Scientist: The target is a HEAT repeat domain-containing protein from Bacillota, and the site is a mostly helical surface with adjoining loops. The binder is a nanobody, numbered sequentially rather than by an antibody scheme.

Target: MNRDTQIKSILSFVDEHRESTASRIVAAKILGEKNRRVDDEIIKELHAKLPRATHDVIDECFQIIE

Starting nanobody: EVQLVESGGGVVQPGGSLRLSCAASGFTSRIKYMYWYRQAAGIERELIASILKKDFIYYVDSVKGRFTISRDNSENTMYLQMNSLRAEDTGLYYCAAEELPDSPGPPPYIYWGQGTLVTVSS

This is the structural model for those sequences.
Amino acid sequence: MNRDTQIKSILSFVDEHRESTASRIVAAKILGEKNRRVDDEIIKELHAKLPRATHDVIDECFQIIE
Amino acid sequence: EVQLVESGGGVVQPGGSLRLSCAASGFTSRIKYMYWYRQAAGIERELIASILKKDFIYYVDSVKGRFTISRDNSENTMYLQMNSLRAEDTGLYYCAAEELPDSPGPPPYIYWGQGTLVTVSS
């Protein structure tokens, strides 16, 4: 699966499943520990920062949500 | 029906250790991830450790290096080894398990145990 498809899948999952602990972990890995639920602000930050993450981090996040 | 039973909580001095266990029953193939949360008085439950699959483990910074999560898949039992305990680790510790449906399926559901109390006092 190519990088862009992985990023889209991660963002879609986190936005669709904001109450999931898996989504909380993805957000923490990309943005640093926030120790709070995924909200609109966190989604906005993820859209900005996830495409700039290393391929290892993106792969790890994709494994969390698949 | 999924049920989670925590055990191993107790009273310990700072610097001490405890090992928590979480026995799962009624586990279905839809339960993919297990977690430890804790709750201090007056605040929301906080995720502290996760075991997502195989060797994919997550810890919050406050427990990293002190706590070790593990899982015995043959017995559907999760453990939390807590070392170098501090007063701020005092709280009710919950085991949780999460169903993660295919997207765009129904929302994820989290099953909770009743909690086991950990008190760290001098």

Colleague: All the structures and outcomes are computed, so each verdict describes how good an interface looks in a model, with no experiment behind it.

Scientist: Swaps are always in the nanobody. Take Y to S at position 33 in CDR1 and S to G at 103 in CDR3. Y33 hydrogen-bonds to the target's I64 backbone, and S103 to its E16. What happens?

Colleague: Predicted binding is reduced, with no reliable pose. Losing either hydrogen bond could explain it.

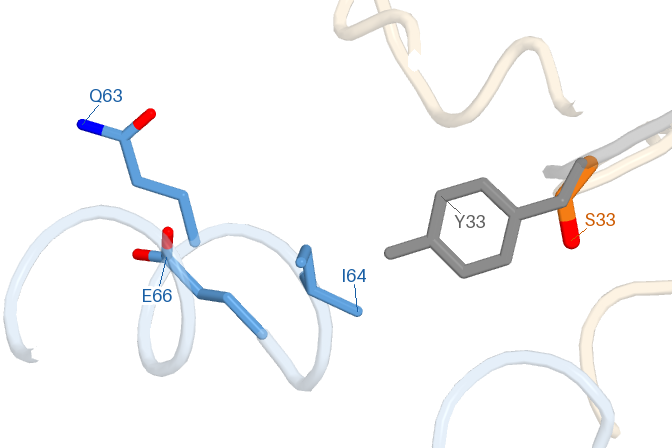
Y to S at position 33, old side chain gray and new orange, with target Q63, I64 and E66 in blue. Here and below, any dashes link polar atoms that lie close in one sampled model; some don't hold up in repeat predictions, and the text doesn't count them.

Scientist: From the start again, what about Y to H at 35 in CDR1 and E to W at 98 in CDR3? Y35 rests against target T21, while E98 hydrogen-bonds to target S20 and the T21 backbone.

Colleague: It ranks worse, and its placement is uncertain. Tryptophan probably cannot replace glutamate's hydrogen bonds, though either swap may be responsible.

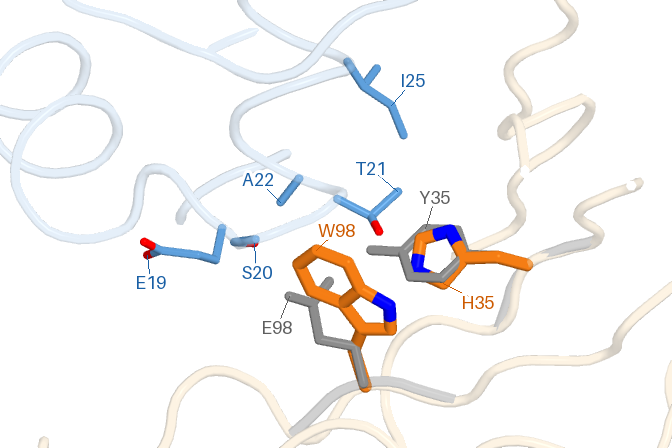
E to W at 98 and Y to H at 35, overlaid on the earlier pose near target S20, T21 and A22.

Scientist: And S to H at 29 in CDR1 with F to I at 56 in CDR2? S29 has no lasting contact, and F56 lies against target E60.

Colleague: Predicted binding is greatly improved, making this the best design so far. I56 meets target E60, Q63 and I64, and binder K54 gains a salt bridge to target E66. H29 makes no lasting contact either, so a better fit at 56 seems the likelier cause.

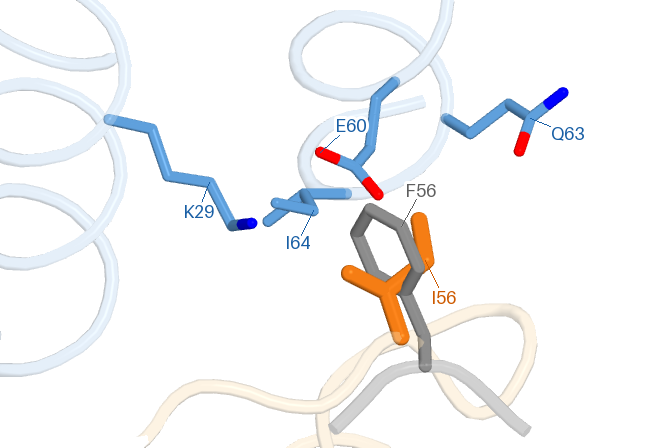
F to I at 56, with target K29, E60, Q63 and I64.

Scientist: Building on that, try I to H at 56 and E to H at 98. I56 has those contacts, and E98 hydrogen-bonds to the target backbone at T21 and A22.

Colleague: That ranks far worse, without a dependable pose. Histidine may be too polar at 56, or a poor substitute for a carboxylate accepting backbone hydrogen bonds.

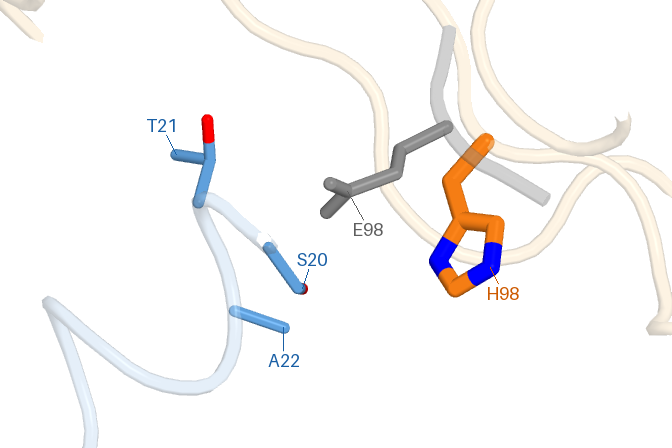
E to H at 98, overlaid on the earlier pose beside target S20, T21 and A22.

Scientist: In CDR2, what of S to N at 50 and K to R at 54? S50 grazes target I25, and K54 contacts target Q63 and E66.

Colleague: By the model, it is much less likely to bind, and no clear pose emerges. The charge is preserved, so added bulk is a possible cause.

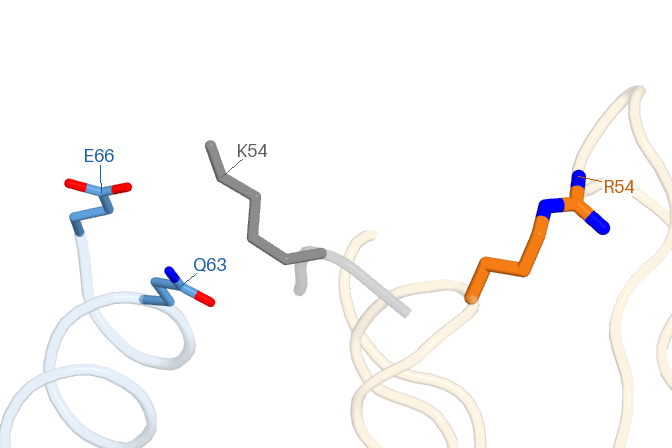
K to R at 54, overlaid on the earlier pose beside target Q63 and E66.

Scientist: How about K to D at 53 and I to W at 56? K53 hydrogen-bonds to the target backbone at I65 and E66, while I56 lies against target E60, Q63 and I64.

Colleague: Predicted binding is sharply reduced, with no trustworthy pose. Aspartate may repel target E66, and tryptophan may crowd the helix.

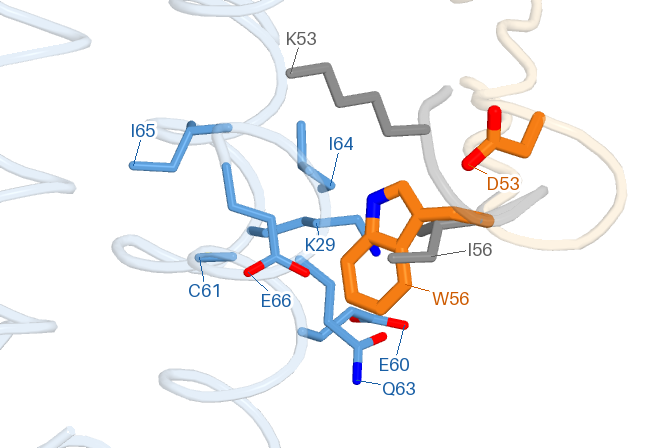
I to W at 56 and K to D at 53, overlaid on the earlier pose near target E60, I64 and E66.

Scientist: Consider Y to V at 58 in CDR2 and I to M at 110 in CDR3. Y58 touches target I25 and K29, and I110 brushes target T21.

Colleague: This ranks better, and both swaps are carried forward. V58 keeps only target I25, and M110 still just brushes T21. The contacts don't explain the gain.

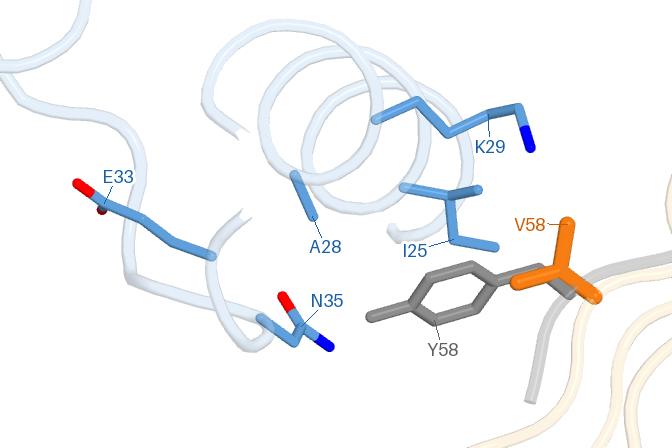
Y to V at 58, with target I25, A28 and K29.

Scientist: What about L to V at 52 and E to T at 98? L52 spans target I25 and I64, and E98 holds the target's T21 and A22 backbone.

Colleague: The mutant ranks far worse and cannot be placed reliably. Both side chains are shorter and may fall short of their partners.

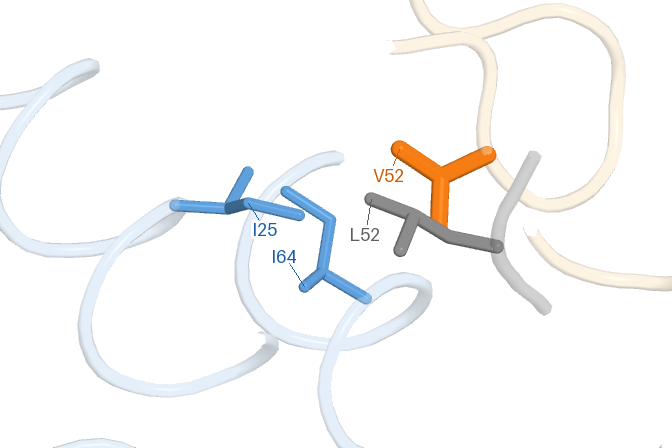
L to V at 52, with target I25 and I64.

Scientist: And Y to L at 35 with V to I at 58? Y35 touches target T21 and I25 and hydrogen-bonds to the A22 backbone. V58 touches target I25.

Colleague: Predicted binding is greatly reduced. I58 adds target I64, but L35 keeps only T21, and binder Y33 and Y37 lose their hydrogen bonds to the target. Tyrosine at 35 may help seat its neighbours.

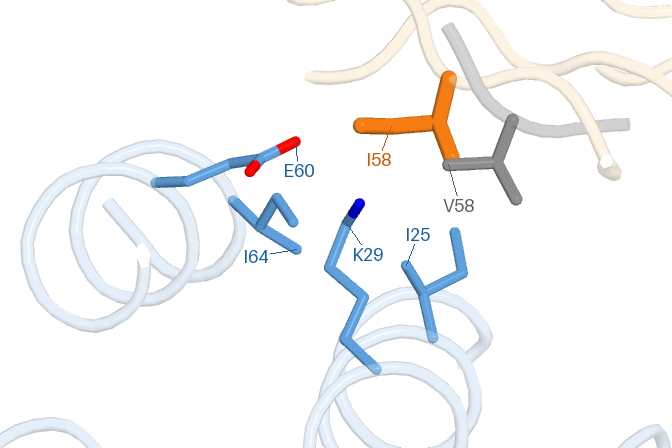
V to I at 58, with target I25, K29, E60 and I64.

Scientist: Try K to G at 53 and I to L at 56. K53 contacts target I64 through E66, and I56 target E60, Q63 and I64.

Colleague: Predicted binding is essentially unchanged, so neither is kept. G53 only skims the target, while L56 meets its K29, E60 and I64. Binder K32 gains a hydrogen bond to the target's E66 backbone, perhaps compensating for the lost lysine.

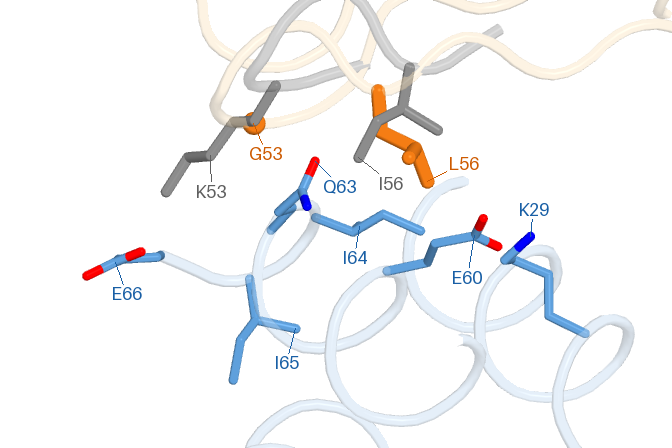
I to L at 56 and K to G at 53, with target K29, E60, I64 and E66.

Scientist: What of I to F at 56, against that same helix, and L to N at 100 in CDR3? L100 leans on target F13 and H17.

Colleague: It ranks much worse. F56 keeps isoleucine's partners, but N100 has no stable contact, and binder K53 and K54 lose some of theirs. Lost hydrophobic packing and a ring disturbing CDR2 are both plausible causes.

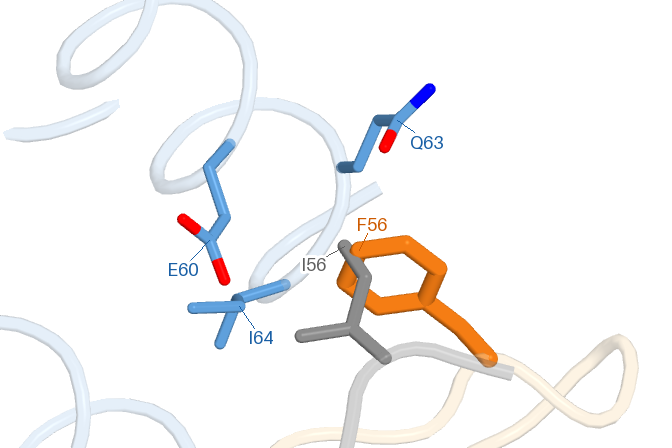
I to F at 56, with target E60, Q63 and I64.

Scientist: And Y to Q at 35 with K to L at 54? Y35 engages target T21, A22 and I25, and K54 pairs with target E66.

Colleague: The model finds binding far less likely and offers no firm pose. Removing the ring, the charge or both could account for that.

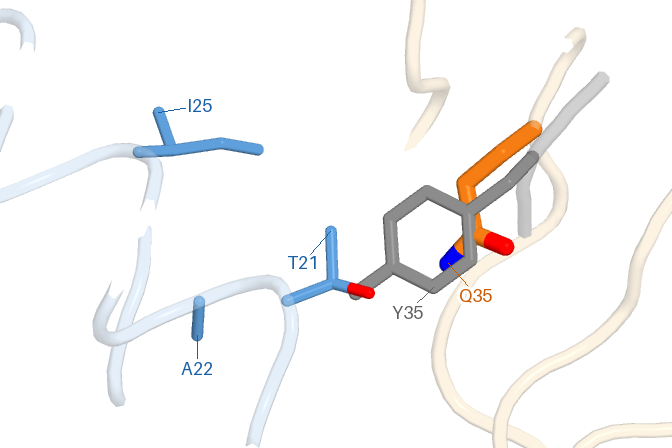
Y to Q at 35, with target T21, A22 and I25.

Scientist: How about Y to R at 33 and I to T at 56? Both old residues touch target I64, and Y33 also reaches target A22.

Colleague: Predicted binding is much reduced, leaving the pose unresolved. More polar side chains probably suit this hydrophobic patch poorly.

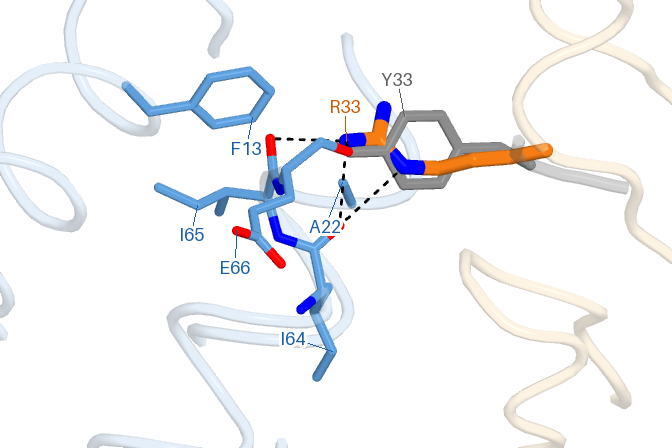
Y to R at 33, with target F13, A22 and I64.

Scientist: Take Y to R at 35 and P to N at 101. Y35 covers target T21 and I25, and P101 rests on target H17.

Colleague: That ranks far worse, with no convincing placement. Arginine may bring charge where a ring fits better, though the swap at 101 could contribute.

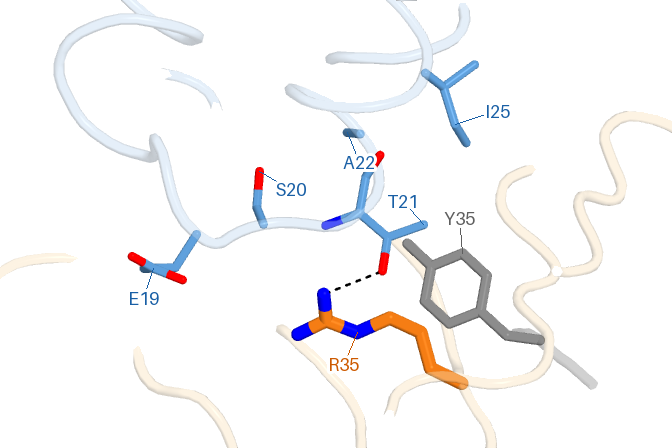
Y to R at 35, with target T21, A22 and I25.

Scientist: What about K to I at 53 and L to S at 100? K53 holds the target's C-terminal end, and L100 its F13 and H17.

Colleague: It is far less likely to bind, by the model, and the pose is uncertain. Since K53 can be spared, I suspect the lost leucine, or isoleucine's branched shape at 53.

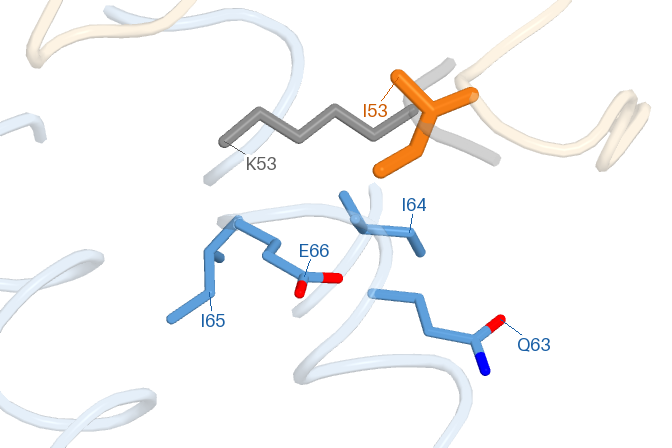
K to I at 53, with target Q63, I64, I65 and E66.

Scientist: And L to M at 52 with K to N at 54? L52 touches target I25 and I64, and K54 target Q63 and E66.

Colleague: The ranking is about the same, and neither is kept. M52 retains leucine's partners and adds target A22. N54 hydrogen-bonds to target E66 and the Q63 backbone, which may offset the missing salt bridge.

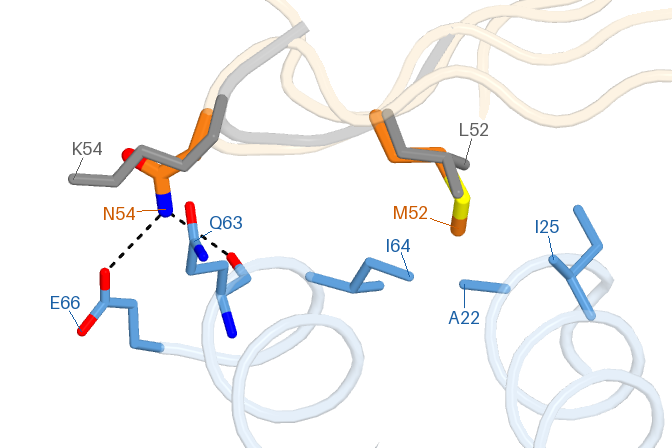
L to M at 52 and K to N at 54, with target A22, I25, Q63, I64 and E66.

Scientist: Consider I to Y at 56 and P to M at 108 in CDR3. I56 sits on target E60, Q63 and I64, and P108 on target E19 and S20.

Colleague: Predicted binding is strongly reduced. Y56 adds hydrogen bonds to target K29 and E60, while M108 keeps only S20. Those bonds apparently don't repay the ring's bulk or the loss of proline's rigidity.

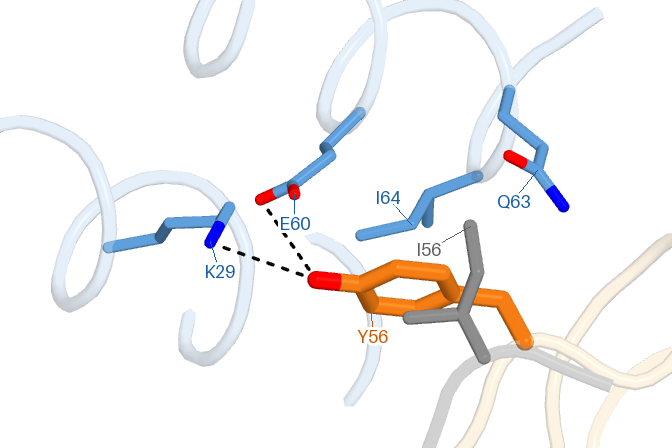
I to Y at 56, with target K29, E60, Q63 and I64.

Scientist: What of K to G at 53 and P to G at 101? K53 contacts target I64 through E66, and P101 target H17.

Colleague: Predicted binding is improved, and this becomes the best design so far. Both glycines make only glancing contact, but binder K32 and K54 gain hydrogen bonds to the target backbone at E66 and Q63, and Y33 reaches target F13. Glycine may let the loops settle. The same swap at 53 gave no gain alongside L56, so its partner seems to matter.

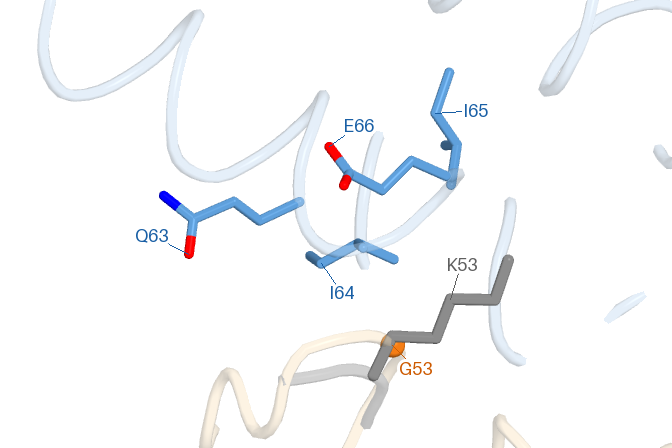
K to G at 53, with target Q63, I64, I65 and E66.

Scientist: From there, try Y to L at 33 and G to N at 101. Y33 touches target F13, A22 and I64, and G101 grazes target H17.

Colleague: It ranks far worse, with no credible pose. Leucine cannot supply tyrosine's hydrogen bond to the target's I64 backbone, which may matter, as may a less flexible CDR3.

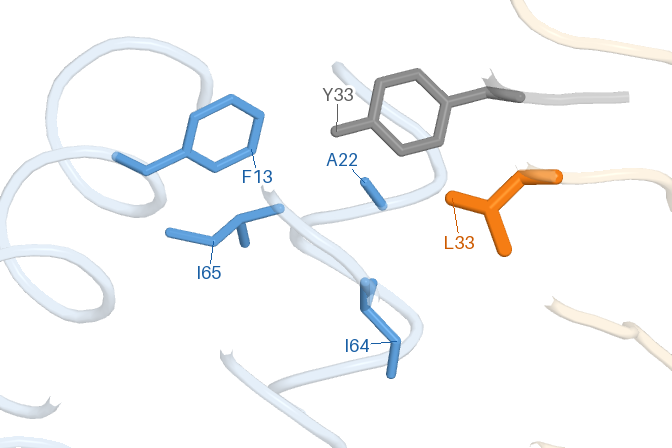
Y to L at 33, with target F13, A22, I64 and I65.

Scientist: Which design is best overall?

Colleague: The one carrying H29, G53, I56, V58, G101 and M110. It ranks far better than the start, and its interface is predicted with confidence.

Its sequence: EVQLVESGGGVVQPGGSLRLSCAASGFTHRIKYMYWYRQAAGIERELIASILGKDIIVYVDSVKGRFTISRDNSENTMYLQMNSLRAEDTGLYYCAAEELGDSPGPPPYMYWGQGTLVTVSS

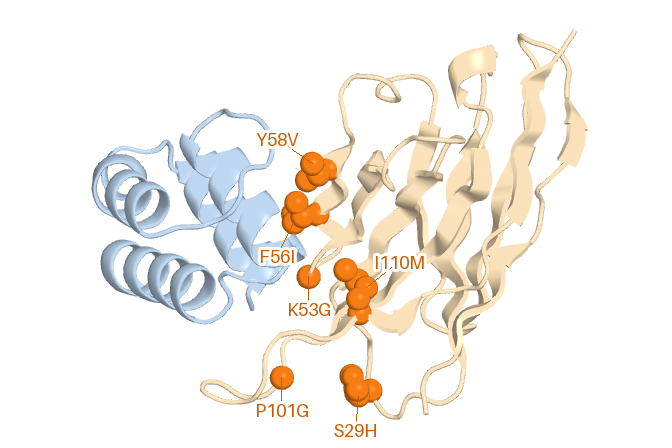
The final complex, with the target pale blue, the binder pale orange and side chains that differ from the start as orange spheres.

Scientist: So what does this target want from a binder?

Colleague: The predictions favor hydrophobic cover for target I25 and I64, surrounded by hydrogen bonds to exposed backbone. On the binder, that means tyrosines at 33 and 35, leucine or methionine at 52, isoleucine or leucine at 56, and a compact valine at 58. They also favor E98 facing the target's T21 and A22 backbone, L100 against its F13 and H17, and P108 by its E19 and S20. Glycines at 53 and 101 do well together, and lysine or asparagine suits 54.

The swaps come in pairs, so individual roles remain inferences. Still, the predictions argue against aromatic or polar residues at 56, replacing Y33, Y35 or E98, shortening 52, and putting a small polar residue at 100.